# Mutating a nanobody against a DUF503 protein

The target, a DUF503 domain-containing protein from Pseudomonadota: MPFSRIDNLPEGTLDADVWVAVVSLHLPEAQSLKGRRALVHPIVERAAKAGFAAADLSKGDRWQRAELAFAAVGRPGSGLKDRLSLFVDDLSRDPRLALLDVALEER

The starting binder, a 121-residue nanobody: QVQLVESGGGLVQAGGSLRLSCAASGFTVSSYLMHWYRQAPGKEREWVAAISDGDGSTHYADSVKGRFTISRDNAKNTVYLQMNSLKPEDTAVYYCNVLVLPSPGNLGVYWGQGTQVTVSA

Here is the predicted structure of the unmutated complex.
């Protein structure tokens, strides 16, 4: 649902795009929960430097699996989906990480 | 349209060899990091091997190092998994996998349908 679909909205109503990428990762080199954290932390830092919010959604003690979310907000037409897609594509080229699934959703 | 088709599986005795193929269409295999995974009955999918874009550096799970070799043939747009010294614990459906960005905003993870490998004792 778009944020602004109501007829006769007040002047000055602002639109923003919000996009989220949720990635499921396999971390074949992780040998512990500490090892998982060491692989995930640089990814979160890279996301922040690229201007994205990042969250580690991983659950349990499966240290060879990680679930990460990346989110961004921007003006409509600012290419936000494309920039997020390129970030995930760049991430996918690291052989220490295997992307099992990617969901890219407008919120 | 991105498609991956695995082949080359079969029944083999322990100590034997098989070569699996992953024929790709809709993208160029040398431009992406390509993976092999396997899934045994009742178990979660397990990473096996990867071949990097560009220089073609190879990476392997500890359980297969020294026995399996991943390679590619760019002219045939195909990735291979040479499996030697097979063990019963290698029994699984083998899948190839890629994340593809054919154009901005069209990011996707693709899997083949898999090929069965059965290693008898």
């Amino acid at each position: 649902m778009p944020f602004s679909r109501i007829d006769n909205l007040p002047e000055g109503t602002l639109d923003a795009d919000v996009w989220v990428a949720v990635v499921s990762l396999h971390l074949p080199e992780a040998q512990s929960l500490k090892g998982r954290r060491a692989l995930v932390h640089p990814i979160v830092e890279r996301a922040a430097k690229a201007g994205f919010a990042a969250a580690d959604l991983s659950k349990g003690d499966r240290w060879q699996r990680a679930e990460l979310a990346f989110a961004a907000v921007g003006r409509p037409g600012s290419g936000l989906k494309d920039r997020l897609s390129l970030f995930v594509d760049d991430l996918s080229r690291d052989p220490r990480l295997a992307l099992l699934d990617v969901a890219l959703e407008e919120r | 349209q991105v498609q991956l088709v695995e082949s080359g599986g079969g029944l083999v005795q322990a100590g034997g060899s098989l070569r699996l193929s992953c024929a790709a269409s809709g993208f160029t295999v040398s431009s992406y990091l390509m993976h092999w995974y396997r899934q045994a009955p009742g178990k979660e999918r397990e990473w096996v091997a990867a071949i990097s874009d560009g220089d073609g550096s190879t990476h392997y799970a500890d359980s297969v190092k020294g026995r399996f070799t991943i390679s590619r043939d760019n002219a045939k747009n195909t990735v291979y998994l040479q499996m030697n010294s097979l063990k019963p614990e290698d029994t699984a459906v083998y899948y190839c996998n890629v994340l593809v960005l054919p154009s901005p905003g069209n990011l996707g993870v693709y899997w083949g349908q898999g090929t069965q490998v059965t290693v008898s004792a």

The site spanned a target helix from Lys81 to Arg93, the following loop with Pro95, and strand residues including His26 and Ala98 to Leu104. The nanobody's CDR3 lay along the helix and strand, CDR1 and CDR2 met Arg93 and Pro95, and framework residues covered the area around His26 and Leu100.

All structures and outcomes here are model predictions, and none was checked by experiment. Numbering is sequential along each chain, with no antibody scheme. Every mutation was in the binder, and each variant was built on and compared with the current lead, initially the starting nanobody.

## CDR3 and the target helix

L33Q with L99F was predicted to impair binding severely. Binder Leu33 in CDR1 had rested on target Arg93 and Pro95, and binder Leu99 in CDR3 on target Ser92 and Leu99. The variant could not be placed reliably, so its contacts were unknown and neither mutation could be singled out.

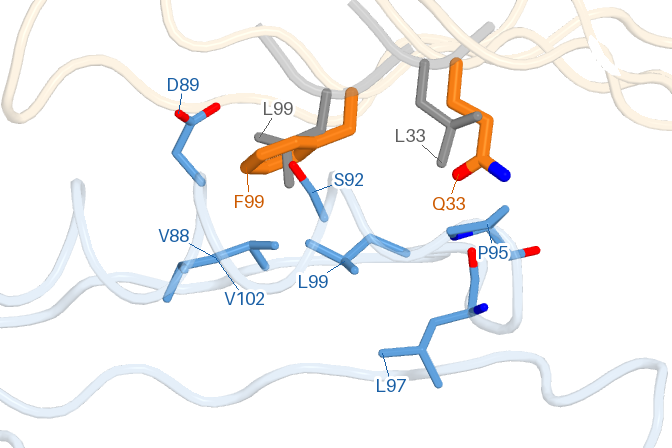
L99F and L33Q near target Val88, Ser92, Pro95 and Leu99, with old side chains in gray, new ones in orange and target residues in blue. In every panel, a dashed line is a polar contact in that particular model; only those that persist from model to model count as bonds in the text.

The combination D53E, N106D and L107F was predicted to impair binding. In CDR2, Glu53 kept the salt bridge that Asp53 had made with target Arg93, and binder position 106 had no stable contact in either form. Phe107 still touched target Ser85 but exchanged Val88 and Asp89 for Val102 and Leu104. That shift from helix toward strand may have been costly, though it was not isolated.

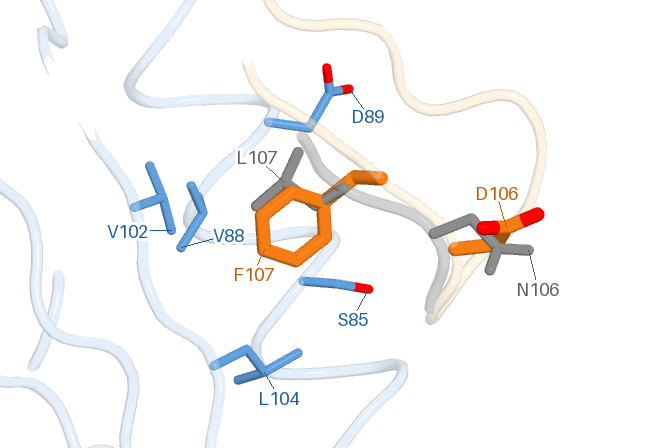
L107F and N106D with target Ser85, Val88, Asp89, Val102 and Leu104.

L107M alone was predicted to impair binding greatly. The binder's leucine had sat against target Ser85, Val88 and Asp89, whereas with methionine no dependable binding mode emerged. The contacts could not explain so large a loss from exchanging two hydrophobic residues.

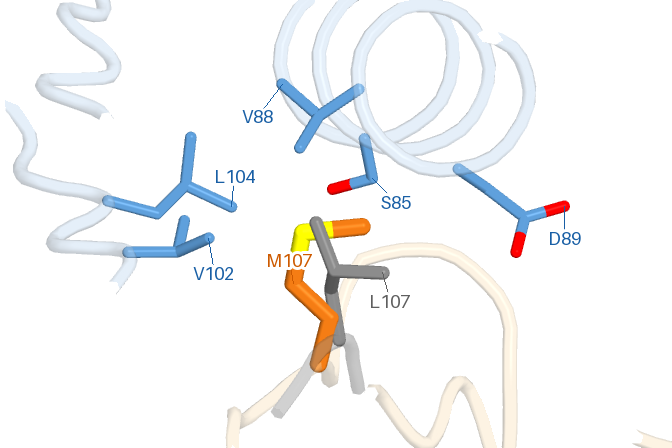
L107M beside target Ser85, Val88, Asp89, Val102 and Leu104.

Pairing L33V with L99F was predicted to improve binding, and this variant became the current lead. Binder Phe99 kept the contacts with target Ser92 and Leu99 and added Val88, Asp89 and Val102, suggesting that its ring filled the space between helix and strand more fully. Binder Val33 stayed against target Arg93, and binder Tyr37 gained a hydrogen bond to target His26, although binder Gly105 lost one to target Asp82. This variant differed from the L33Q pair only at position 33, where a small hydrophobic residue evidently fitted better than glutamine.

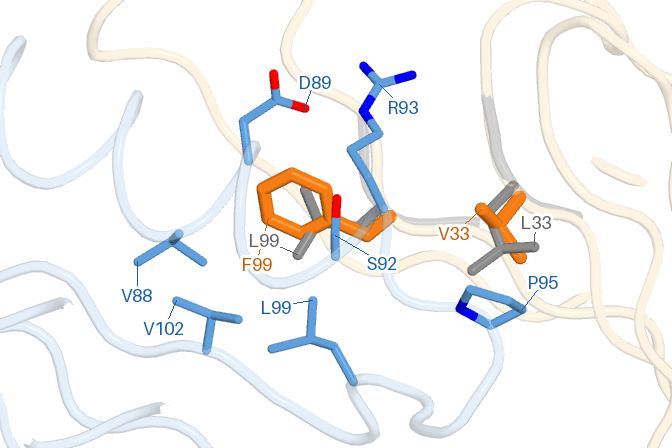
L99F and L33V with target Val88, Ser92, Arg93, Pro95, Leu99 and Val102.

## The Arg93–Pro95 region and the adjoining helix

Together, D53W, H59F and P102L were predicted to improve binding, and all three were carried forward. Binder Trp53 gave up the salt bridge to target Arg93, instead lying against that residue and hydrogen bonding to its backbone. In CDR2, Phe59 covered target Pro95 as histidine had, and Ser52 now joined it. CDR3 position 102 had no lasting contact before or after. Aromatic rings often stack well on proline, but this variant alone could not apportion the gain.

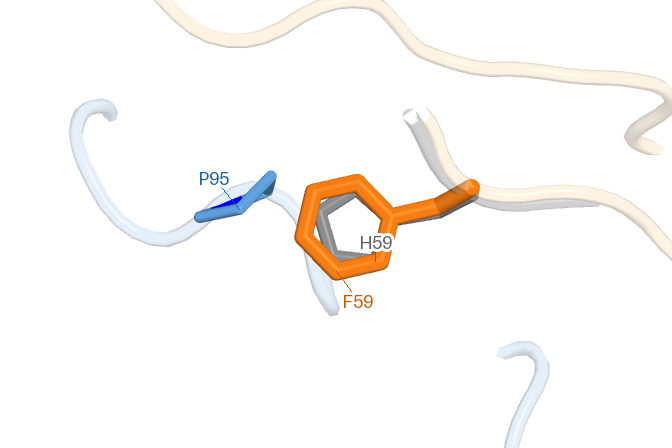
H59F next to target Pro95.

A large predicted impairment of binding followed W53Y, F99Y and L101F. Binder Tyr53 touched target Arg93 without tryptophan's backbone hydrogen bond. Tyr99 had the same neighbors as phenylalanine, and Phe101 in CDR3 added target Leu86 to Ser85 and Asp89. Meanwhile, binder Gly105 lost its hydrogen bond to target Ser85, and binder Leu107 left target Val88 and Val102. The extra bulk may have pushed part of CDR3 out of place.

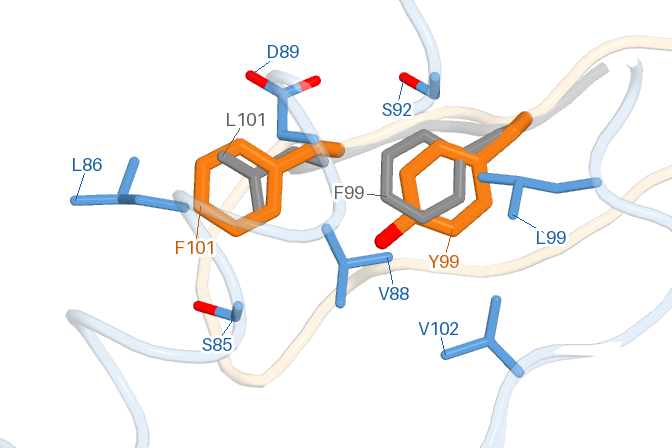
F99Y and L101F with target Ser85, Leu86, Val88, Asp89, Ser92, Leu99 and Val102.

On its own, F59D was predicted to impair binding sharply. Binder Phe59 had covered target Pro95, but aspartate found no stable partner, and binder Ser52 also lost the proline. A short, charged side chain was probably a poor cover for that nonpolar ring.

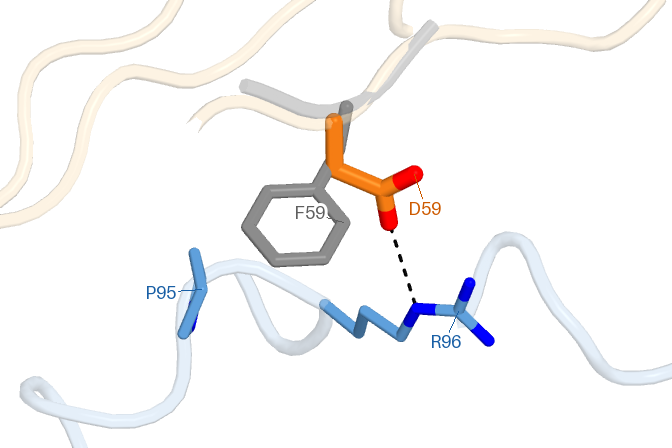
F59D near target Pro95 and Arg96.

S31Y, Y32E and P104K in combination were predicted to impair binding. In CDR1, Tyr31 preserved the backbone hydrogen bond to target Arg93. Binder Tyr32 had only grazed target Asp89 and Arg93; glutamate formed a salt bridge with the arginine but came close to the like-charged aspartate. Lys104 in CDR3 touched target Asp82, as proline had, without forming a salt bridge, and framework Glu44 lost its bridge to target Arg65. Repulsion from Asp89 was one plausible cost.

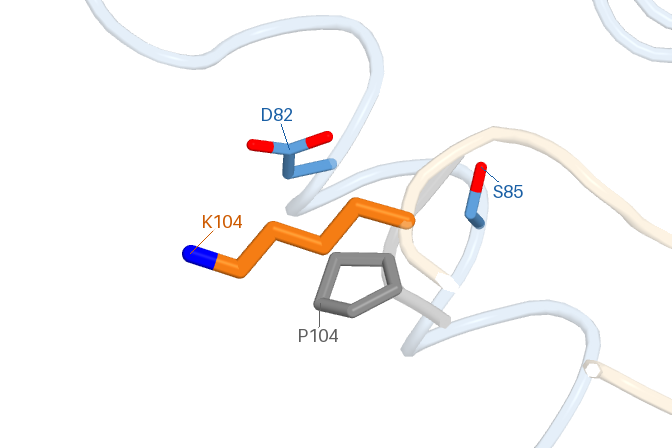
P104K beside target Asp82 and Ser85.

The reversion W53D left predicted binding essentially unchanged, and the current lead kept tryptophan. Aspartate restored the salt bridge to target Arg93 in place of the ring's packing and hydrogen bond, while binder Asn97 and Trp111 gained hydrogen bonds to the backbone of target Leu99 and Leu100. Either way of engaging Arg93 seemed adequate, which suggested that the earlier gain owed more to H59F or P102L than to D53W.

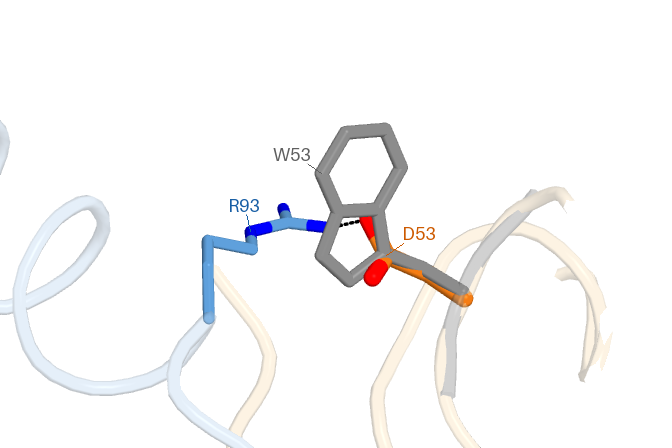
W53D at target Arg93.

## The groove between helix and strand

V33E, F99L and V109M were jointly predicted to impair binding severely. Binder Val33 had touched target Arg93 and Pro95, Phe99 had spanned the groove, and Val109 in CDR3 had lain along target Leu99 to Val102. No trustworthy complex was obtained for the variant. Charge beside the proline, reduced filling of the groove or crowding on the strand could each have contributed.

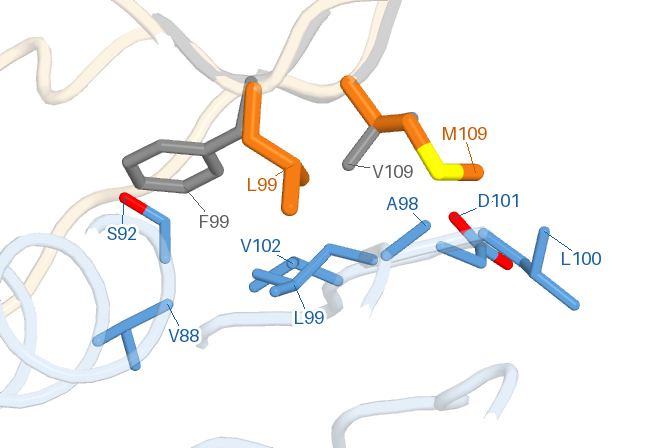
F99L and V109M, with the variant laid onto the earlier design's pose, near target Val88, Ser92 and Ala98 to Val102.

L107M, now made on the current lead, was predicted to improve binding and was retained. Methionine touched the same target residues as leucine: Ser85, Val88, Val102 and Leu104. Binder Asn97 and Trp111 gained hydrogen bonds to the target strand's backbone, but these had also appeared with W53D without benefit, so the contacts did not fully explain the gain. The same mutation had fared very badly in the starting nanobody, where Leu107 touched only the helix. Methionine's flexibility perhaps helped only once this position also reached the strand.

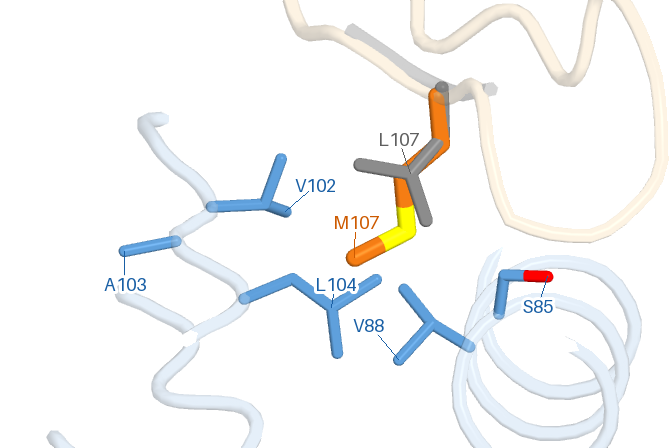
L107M with target Ser85, Val88, Val102, Ala103 and Leu104.

The variant carrying W53R, F59W and F99Y was predicted to impair binding substantially. Binder Arg53 placed a positive charge beside target Arg93 and lacked tryptophan's hydrogen bond, and binder Ser31 lost its own bond to that arginine. Trp59 extended from target Pro95 to Arg96. Tyr99 kept phenylalanine's contacts and added hydrogen bonds to the backbone of target Ser85 and Asp89. Charge repulsion was a likely cost, although a partly buried hydroxyl at position 99 may also have been unfavorable despite those bonds.

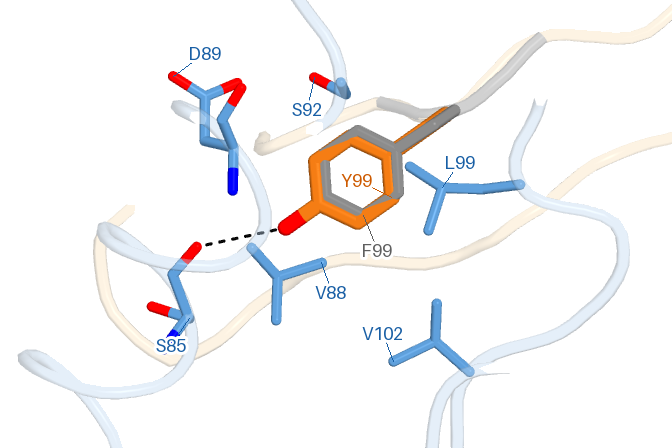
F99Y with target Ser85, Val88, Asp89, Ser92, Leu99 and Val102.

## The helix face and the Pro95 loop

With Y32F and G105Y, the prediction was for impaired binding. Binder Phe32, like tyrosine, only brushed target Asp89 and Arg93. Tyr105 in CDR3 leaned on target Lys81 but lacked glycine's backbone hydrogen bond to Ser85. Binder Met107 also lost target Val88, and binder Asn97 its hydrogen bond to the strand, hinting that the bulky ring had displaced the loop.

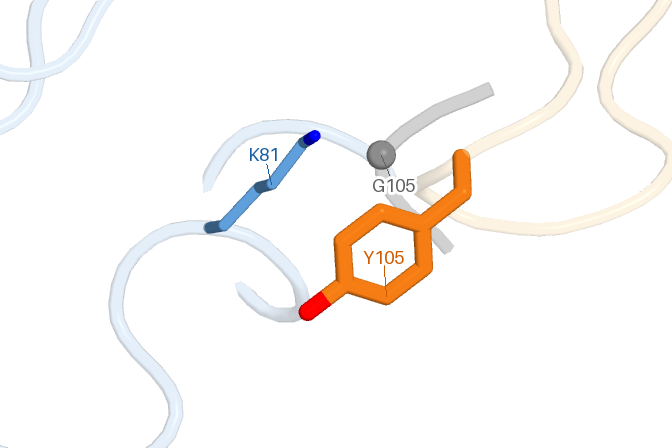
G105Y near target Lys81, with the old binder laid onto the new pose.

Restoring two starting residues through F59H and F99L was predicted to impair binding greatly. Binder His59 still touched target Pro95, but binder Ser52 no longer did, and Trp53 and Asn97 lost their hydrogen bonds to the target backbone. Binder Leu99 reached only target Ser92 and Leu99, giving up Val88, Asp89 and Val102. This supported the value of the two phenylalanines as a pair without separating their effects.

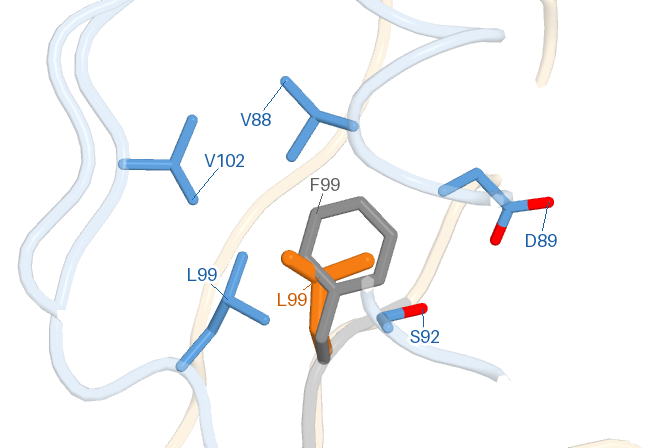
F99L with target Val88, Asp89, Ser92, Leu99 and Val102.

G105P made no appreciable difference to predicted binding and was not kept. Proline lost glycine's backbone hydrogen bond to target Ser85 but rested on Lys81 and Asp82, while binder Leu101 and Pro104 gained contact with target Leu86. The added packing may have offset the missing bond.

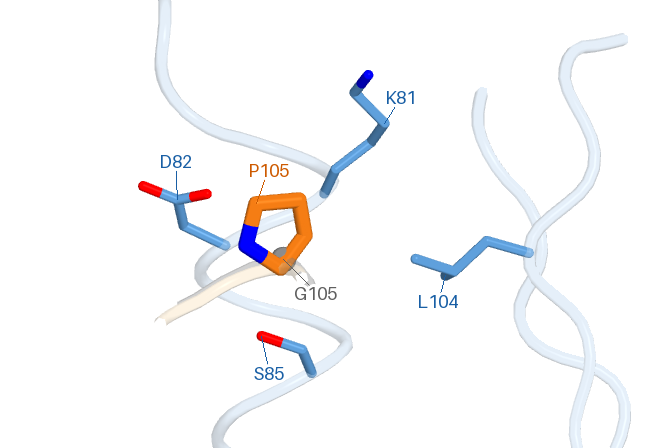
G105P with target Lys81, Asp82, Ser85 and Leu104.

V33R was predicted to impair binding. Binder Val33 had touched target Arg93 and Pro95; arginine kept Pro95 and hydrogen bonded to the backbone of Ser92, but left Arg93. Binder Ser52 lost target Pro95, and binder Trp53 lost its hydrogen bond to target Arg93. The long, charged side chain probably disturbed its CDR2 neighbors.

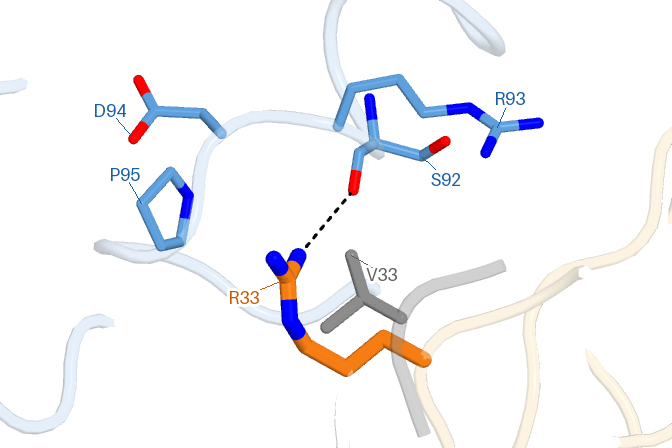
V33R with target Ser92, Arg93, Asp94 and Pro95.

## The whole complex

The best design carried L33V, D53W, H59F, L99F, P102L and L107M. It was predicted to bind far better than the starting nanobody, and its interface was modelled with confidence.

Its sequence was: QVQLVESGGGLVQAGGSLRLSCAASGFTVSSYVMHWYRQAPGKEREWVAAISWGDGSTFYADSVKGRFTISRDNAKNTVYLQMNSLKPEDTAVYYCNVFVLLSPGNMGVYWGQGTQVTVSA

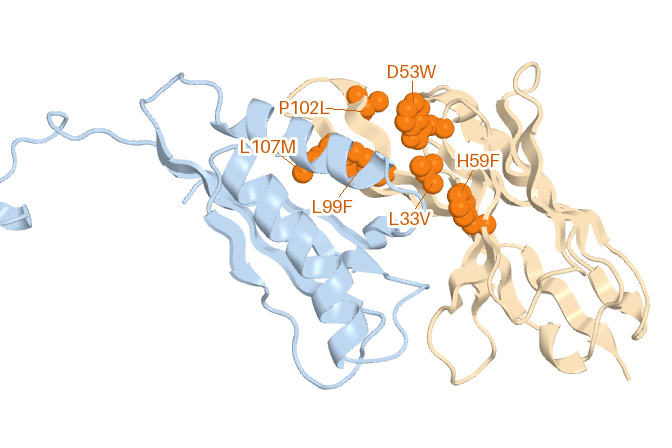
The whole final complex, with the target in pale blue, the binder in pale orange and side chains differing from the start as orange spheres.

## What the predictions favored at this site

The predictions favored hydrophobic filling of the groove around target Val88, Leu99 and Val102. Binder Phe99 spanned it, with Val109 along the strand and Met107 reaching Leu104, though methionine helped only in the evolved background. Every variant that replaced Phe99 with leucine or tyrosine fared much worse, always alongside other mutations.

Around target Arg93 and Pro95, they favored phenylalanine at binder position 59 and a compact hydrophobic residue at 33, while position 53 accepted tryptophan or aspartate. Position 105 tolerated glycine or proline. Framework Tyr37, Trp47 and Trp111, left unmutated, covered target His26, Pro28 and Leu100.

The clearest things to avoid were aspartate at binder position 59 and long polar or charged side chains at 33. Combined mutations gave weaker warnings against positive charge beside target Arg93, negative charge beside target Asp89, and bulky rings at binder positions 101, 105 and 107.